# Designing a minibinder for a flavodoxin-like protein

The target is a flavodoxin-like fold domain-containing protein from Lactobacillaceae.

Target sequence: MRILVIQGHPDEDSFSHSNALNYVNHAKSLGHEVELIDLSNTTFDPVLRYGYRQHMEDETFPKHVQELVKNADHITFFFPIWWSAEPSVLKGLFDRVFTPKFAYIYHPDGKREKLLTGKTASVFTTSHGPAFFYKMFGNVLFRWKYLLLGYCGIKTTHCLDLGNMEDQQDTLERRQKYIQKCANTIK

Starting binder sequence: MEISPERRRELIEKMRKGFETGKGKAVLVVNGQYLEVGLRDSEPPTENLRREAREVLERLERQ

The two are predicted to dock like this:
Amino acid sequence: MRILVIQGHPDEDSFSHSNALNYVNHAKSLGHEVELIDLSNTTFDPVLRYGYRQHMEDETFPKHVQELVKNADHITFFFPIWWSAEPSVLKGLFDRVFTPKFAYIYHPDGKREKLLTGKTASVFTTSHGPAFFYKMFGNVLFRWKYLLLGYCGIKTTHCLDLGNMEDQQDTLERRQKYIQKCANTIK
Amino acid sequence: MEISPERRRELIEKMRKGFETGKGKAVLVVNGQYLEVGLRDSEPPTENLRREAREVLERLERQ
């Protein structure tokens, strides 16, 4: 299948970046077509200065990502959870790419049409706190699955988080198992 | 786990340099392959995690 991987960590030396690269290589080894958007090595203006009432001055990169999204069967996101959300560059990418008339439209009768139906997604995160506490009190994965991706018609099939990053529970064994778990979601 | 002696030396040298410059990465085995894995995601890695990464490097150096 055609897989688009969006590496959402702005630091190329990060764990999330390494995890995304392993996922890309594993998907290719299984015979999938893989495209990578790596936000540690990509420049665009992430600030949606006019909302959707006016085009931004440079739409080149967001339109390129829209073409990759359109062509993908599955979209996989990797990022750390910062302030109960994604990194600002990833939020900015989402704002600039998943626009009205590309990801959804509203008809004159008020009904929303989801334009990205038939696509699936995976969302793989890291967090500083226990994964269980995170699930209870500000579930970033719930927001991504239902309120972001589901709003556009994308079915999220896998949500995983590695909690207690940079904590005394943070071991190489736990990290190795998480990397393997993320890669093993690919069929 | 099978890597060439040349690839092994390159990996060890890169990891040692990473520890000296503060760009610490660890070597992990994933699906039977050596993988370079960044240690930080939001904050500096713990001392325990850095010690584990150094121990893996030292084992690779002895083999």
């Amino acid at each position: 299948m055609r897989i688009l991987v969006i590496q959402g960590h702005p630091d190329e030396d990060s764990f999330s970046h390494s995890n995304a690269l392993n996922y890309v290589n594993h998907a290719k080894s299984l015979g999938h077509e893989v495209e990578l958007i790596d936000l540690s090595n990509t420049t665009f203006d992430p600030v949606l200065r006019y909302g959707y009432r006016q085009h931004m001055e440079d739409e080149t990169f967001p339109k390129h990502v829209q073409e990759l999204v359109k062509n993908a069967d599955h979209i996989t996101f990797f990022f750390p959870i910062w302030w109960s959300a994604e990194p600002s560059v990833l939020k900015g990418l989402f704002d600039r790419v998943f626009t009205p008339k590309f990801a959804y439209i509203y008809h004159p009768d008020g009904k929303r049409e989801k334009l990205l139906t038939g696509k699936t997604a995976s969302v793989f995160t890291t967090s500083h706190g226990p994964a269980f506490f995170y699930k209870m009190f500000g579930n970033v994965l719930f927001r991504w699955k239902y309120l972001l991706l589901g709003y556009c018609g994308i079915k999220t099939t896998h949500c995983l988080d590695l909690g207690n990053m940079e904590d005394q529970q943070d071991t190489l064994e736990r990290r190795q198992k998480y990397i393997q778990k993320c890669a093993n979601t690919i069929k | 786990m099978e890597i060439s002696p040349e690839r092994r030396r390159e990996l060890i040298e890169k990891m040692r340099k990473g520890f000296e410059t503060g760009k610490g990465k660890a070597v992990l085995v994933v699906n039977g392959q050596y993988l370079e894995v960044g240690l930080r995601d939001s904050e500096p890695p713990t001392e325990n995690l850095r010690r584990e990464a150094r121990e893996v490097l030292e084992r690779l150096e002895r083999q």

All structures and outcomes here are computed predictions, not laboratory measurements.

## The loop after strand 2 and nearby positions

What does E43G do to a binder loop residue that lies against target E166?

It is expected to enhance affinity greatly, and this design becomes the parent for the next trial. G43 makes a backbone hydrogen bond to E166, and binder E36 gains one to target S18. Removing a negative charge beside E166 probably relieves repulsion, while glycine may let the loop settle closer.

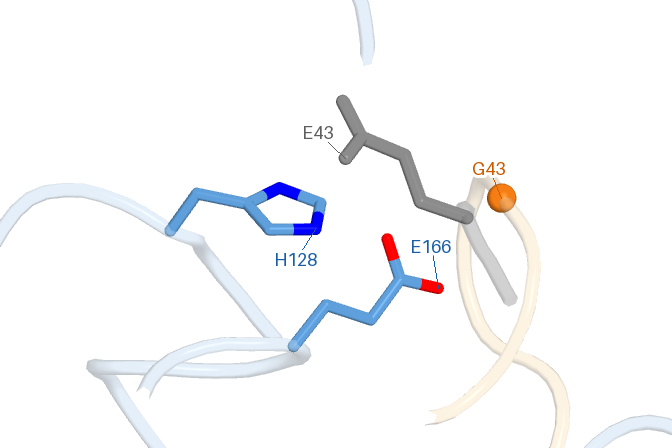
E43G near target H128 and E166, with the old side chain gray, the new one orange and target residues blue. The close-ups each come from a single predicted structure, whose polar contacts are dashed; the text follows the consensus of the predictions, so the two can differ.

In the parent, L39 hydrogen-bonds through its backbone to target R175, while D41 bonds to target H9, T126 and E166 and touches M165. How does L39Q/D41M fare?

The pair is expected to reduce affinity sharply. Q39 keeps the backbone bond. M41 adds contacts with target P80, S127 and H128 but loses the bond to T126. This site may need a polar partner, though either replacement could be responsible.

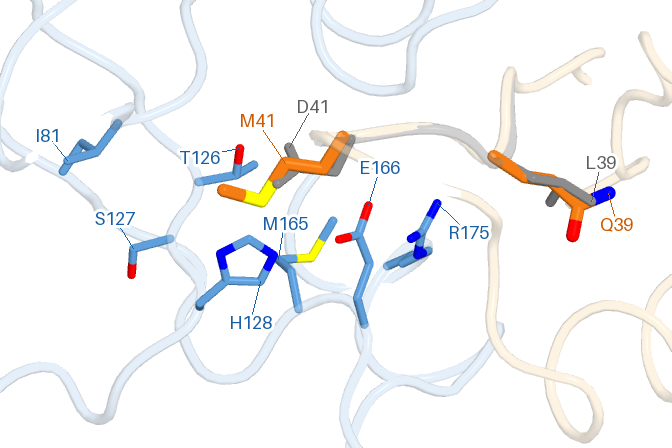
L39Q/D41M with target T126, S127, H128, M165, E166 and R175.

What about E36F/E52D? Binder E36 has its backbone bond to target S18, and E52, in helix 2, rests against target T171 and L172 and bonds to the L172 backbone.

A large reduction in affinity is expected. F36 only grazes S18, and D52 keeps just its side contact with L172. Aspartate may be too short for the hydrogen bond, but its effect cannot be separated from that of F36.

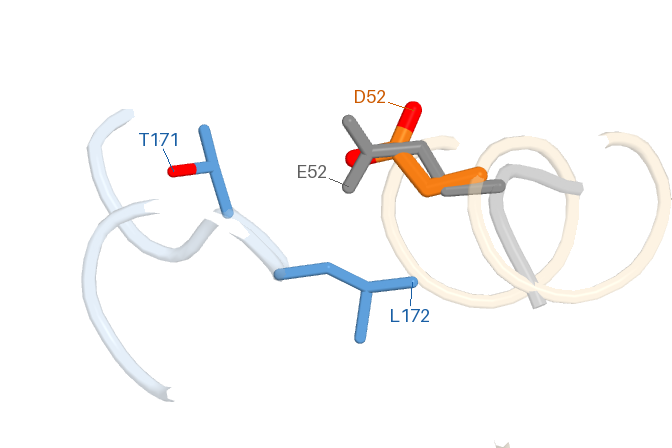
E52D beside target T171 and L172.

Binder V30, in strand 1, touches target Q180, and D41 bonds to target H9, T126 and E166. What follows from V30K/D41Y?

Affinity is expected to fall. K30 leaves Q180, and binder V29 loses its backbone bond to target Q176. Y41 reaches target P80, W82 and the backbones of I81 and H128, but no longer bonds to T126 or E166. The ring's added contacts apparently do not offset the losses here and along the strand.

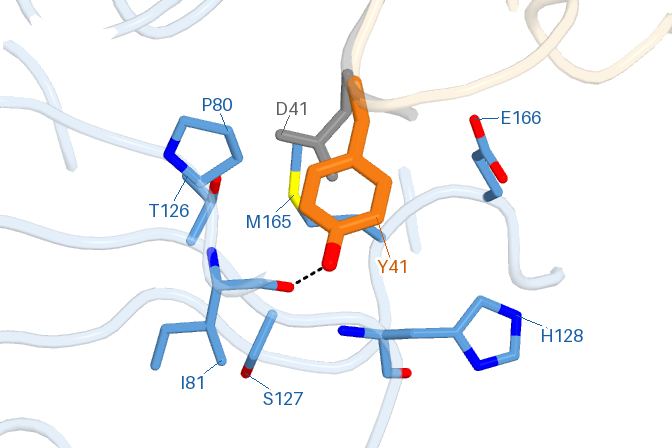
D41Y among target P80, I81, T126, H128, M165 and E166.

How does R40E/E52M compare, given that binder R40 forms salt bridges with target D11 and D13, and E52 engages target T171 and L172?

This variant is expected to reduce affinity. E40 retains a backbone bond with target F15 but loses the salt bridges, and M52 merely touches L172. A negative charge facing these aspartates is a plausible cause, as is the lost hydrogen bond at position 52.

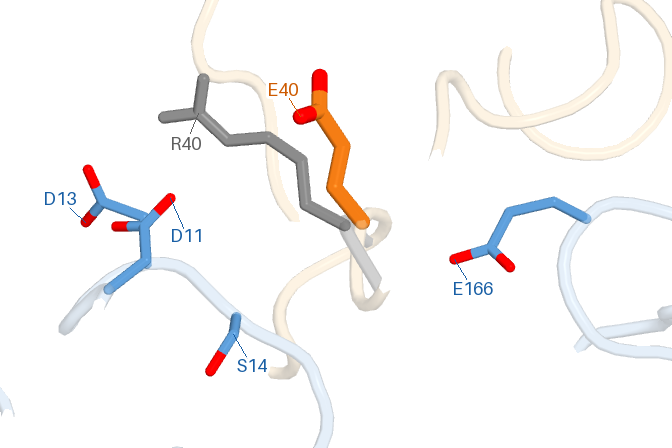
R40E with target D11, D13, S14 and E166.

## The strands, helix 2 and adjoining loops

Binder K23 lies against target D13, and E36 bonds through its backbone to target S18. What does K23R/E36L bring?

The pair is expected to enhance affinity and is carried forward in the new parent. R23 forms salt bridges with target D11 and D13, although binder R40 gives up its bridge to D13 and L36 scarcely meets S18. Arginine's broad, charged tip probably suits this acidic loop, but neither replacement is tested alone.

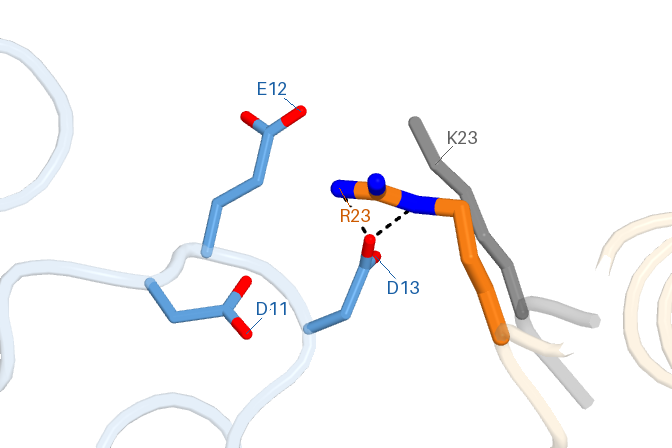
K23R beside target D11, E12 and D13.

What happens with L28S, at a strand 1 residue that nestles against target L172 and Q176?

On its own, it is expected to reduce affinity greatly. S28 gains a hydrogen bond to Q176 but loses L172. A small polar group seems a poor exchange for leucine's nonpolar cover of this target helix.

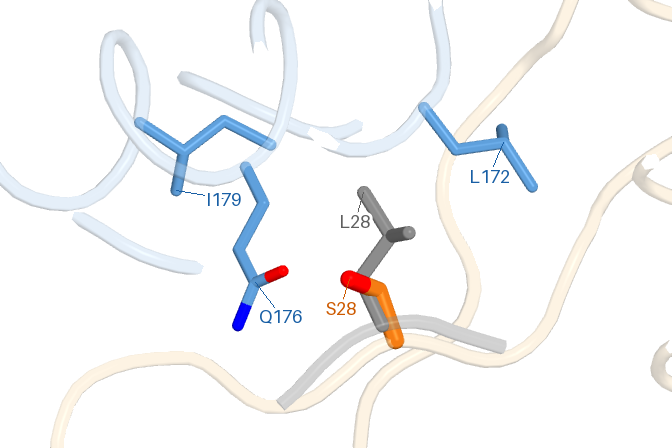
L28S with target L172, Q176 and I179.

And P44N/L49H, where binder P44 only brushes target E166 and L49 sits against target D170, T171 and L172?

Expected affinity drops steeply. N44 remains peripheral, while H49 hydrogen-bonds to D170 and lets go of T171 and L172. Trading nonpolar contact for polar bonds may again be costly, and losing proline could also loosen the loop.

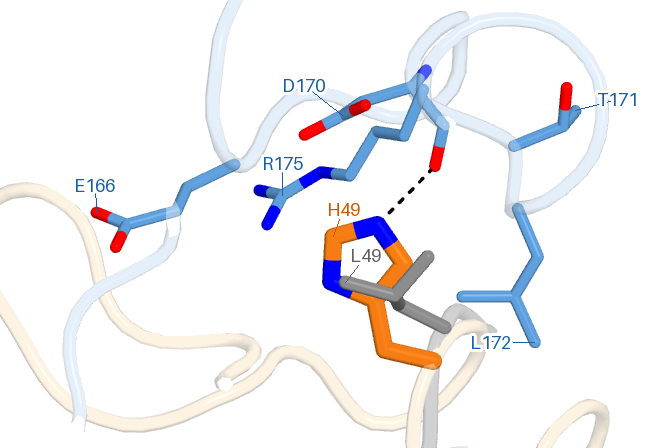
L49H with target D170, T171, L172 and R175.

Binder R23 pairs with target D11 and D13, while V37, in strand 2, fits against target F15, S18 and I179. How does R23Y/V37Y turn out?

It is expected to reduce affinity substantially. Y23 makes no lasting contact with the target. Y37 keeps F15 and S18 but reaches L172 and R175 in place of I179. Both the missing charge and a ring too large for valine's niche could contribute.

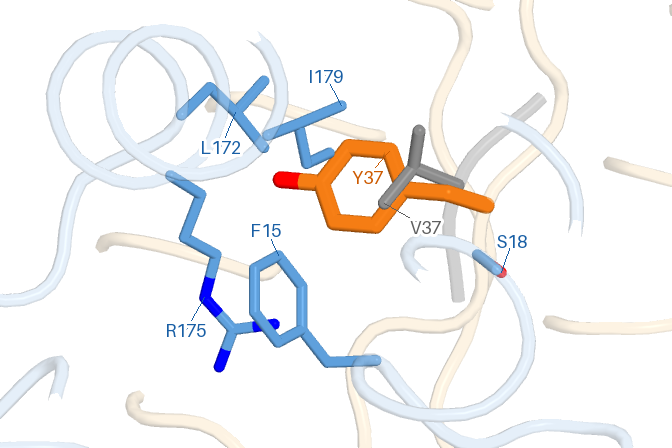
V37Y among target F15, S18, L172, R175 and I179.

What comes of V37L/E52S, which alters that same valine and the glutamate bonded to the backbone of target L172?

Lower affinity is expected. L37 touches target F15 and R175 but loses S18 and I179, and S52 loses both T171 and the hydrogen bond. Both larger residues tried at position 37 miss I179, suggesting that valine fits best, although each comes with a second replacement.

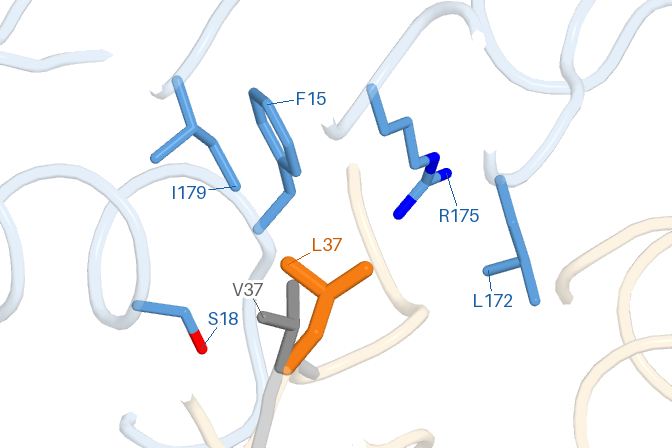
V37L among target F15, S18, L172, R175 and I179.

Binder L28 contacts target L172 and Q176, and T46 contacts target E166 and D167. What is the effect of L28H/T46H?

The two together are expected to reduce affinity markedly. H46 keeps its position's partners and adds target Q168, whereas H28 exchanges L172 for R175. The resemblance to L28S points toward the lost L172 contact, without ruling out a cost from H46.

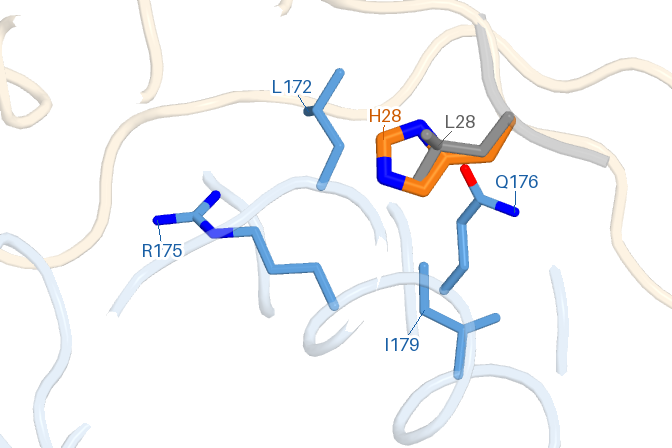
L28H with target L172, R175, Q176 and I179.

## The pocket at target T126 and its surroundings

What does D41E do? The parent's aspartate bonds to target H9, T126 and E166 and touches M165, with its charge close to that of E166.

This replacement is expected to enhance affinity, and it joins the parent. E41 keeps the H9 and T126 bonds, loses the one to E166, and adds bonds to the target S16 side chain and the F15 and S16 backbones. It also touches target P80. The extra carbon probably carries the carboxylate toward these hydrogen-bond donors and away from E166. Methionine and tyrosine offer length but lack this charged tip.

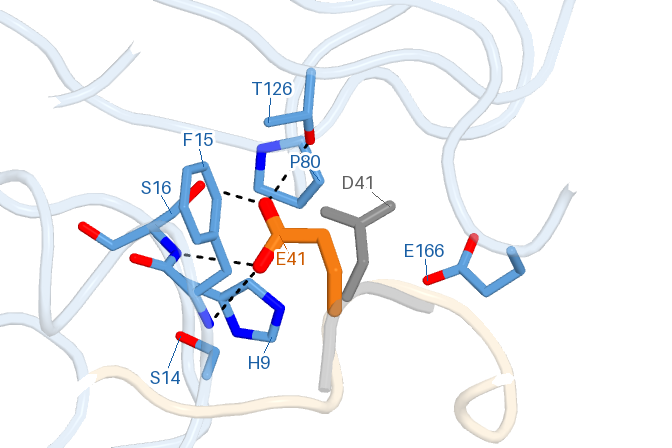
D41E with target H9, F15, S16, P80, T126 and E166.

Binder G24 has no persistent target partner, and G38 bonds through its backbone to target S18 and R175. How does G24P/G38A perform?

Enhanced affinity is expected, so both replacements pass into the parent. A38 keeps those bonds and adds contact with target D13 and S14, while P24 stays off the target. The methyl group may fill a small gap, and replacing glycines may stiffen the binder. Their separate contributions are unknown.

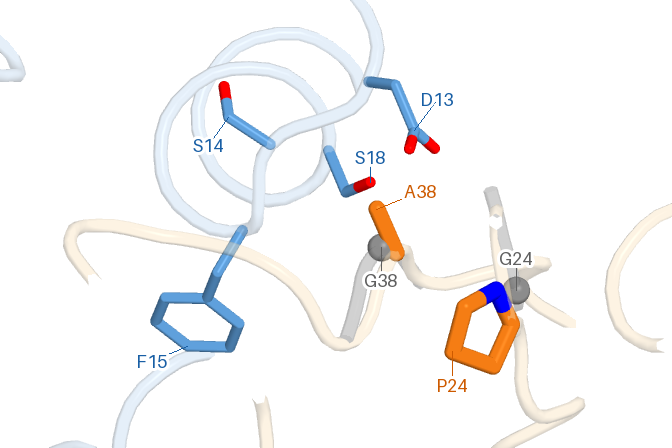
G24P/G38A with target D13, S14, F15 and S18.

What about L39G/E52S, with binder L39 bonded through its backbone to target R175 and E52 engaging target T171 and L172?

The change is expected to reduce affinity. G39 preserves the backbone bond, but S52 again loses T171 and the bond to L172. Every replacement at position 52 loses these interactions, which suggests a role for glutamate's reach and polar tip. Added flexibility from glycine may matter too.

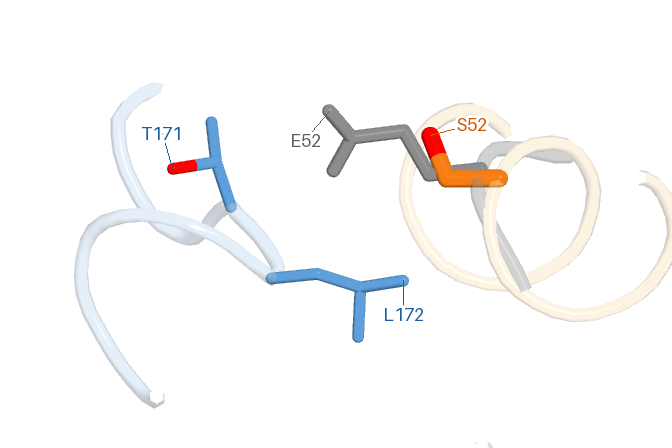
E52S beside target T171 and L172.

Binder N31 touches target H26 and hydrogen-bonds to target Q180 and N184, while P44 skims target E166. What does N31Y/P44Y yield?

Affinity is expected to be far lower. The variant cannot be placed reliably on the target, so contacts offer no explanation. Tyrosine might disrupt asparagine's bonding or the loop shape set by proline.

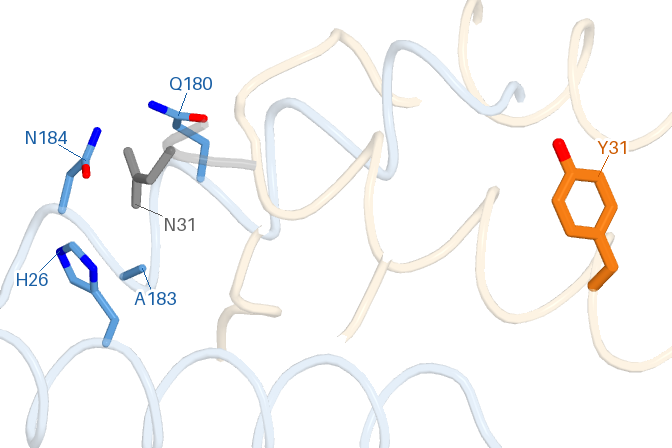
N31Y overlaid on the parent's pose, with target H26, Q180, A183 and N184.

How does A38Q/L39D fare? Binder A38 sits against target D13 and S14 and bonds to S18, and both A38 and L39 make backbone bonds to target R175.

A severe loss of affinity is expected. The predicted placement is too uncertain to read contacts from. Glutamine may crowd alanine's space, and aspartate adds negative charge near an acidic target loop, but both ideas are conjecture.

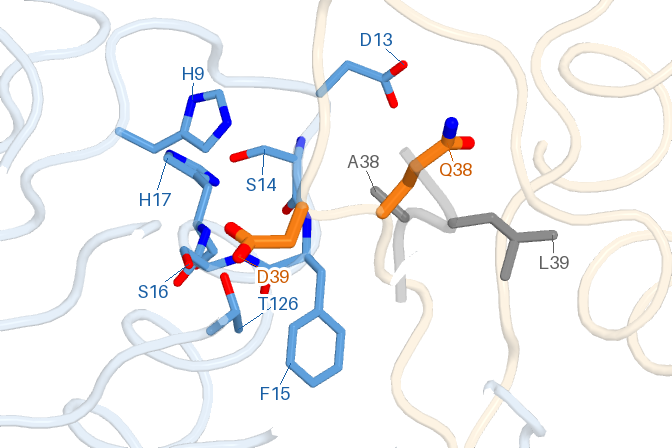
A38Q/L39D overlaid on the parent's pose, with target D13, S14, F15, S16 and H17.

## What this target wants from a binder

The best design comes from the G24P/G38A trial and carries K23R/G24P/E36L/G38A/D41E/E43G. It has a confidently predicted interface and is expected to enhance affinity greatly over the start.

Final binder sequence: MEISPERRRELIEKMRKGFETGRPKAVLVVNGQYLLVALRESGPPTENLRREAREVLERLERQ

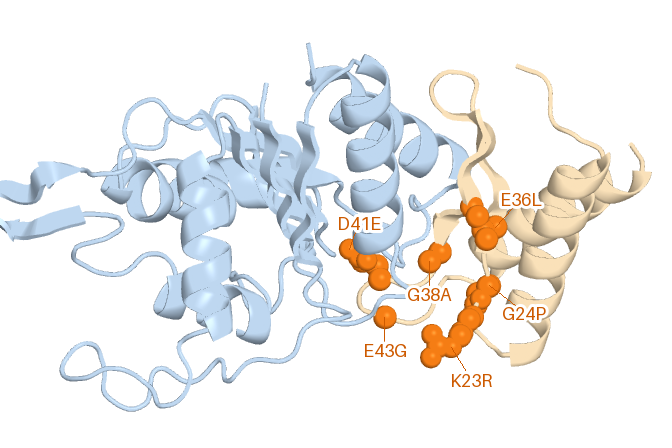
The final complex, with the target pale blue, the binder pale orange and side chains that differ from the start as orange spheres.

The predictions favor glutamate at binder position 41, bonding to target F15, S16 and T126, and glycine at 43 beside target E166. They also favor leucine at 28 against target L172 and Q176. These preferences each rest on a single replacement.

Paired replacements give weaker support for the rest. Arginines at binder 23 and 40 suit the acidic loop around target D11 and D13. Compact valine at 37 fits between target F15 and I179, and alanine at 38 fits beside target D13 and S14. Leucine at binder 49 and glutamate at 52 hold target T171 and L172, while asparagine at 31 bonds to target N184.

The predictions argue against polar replacements for the binder leucines covering target L172, bulk at binder 37 or 38, uncharged residues at 41, and negative charge at 40 or 43. Extra contacts seem to help little when they cost a well-placed hydrogen bond or a close nonpolar fit.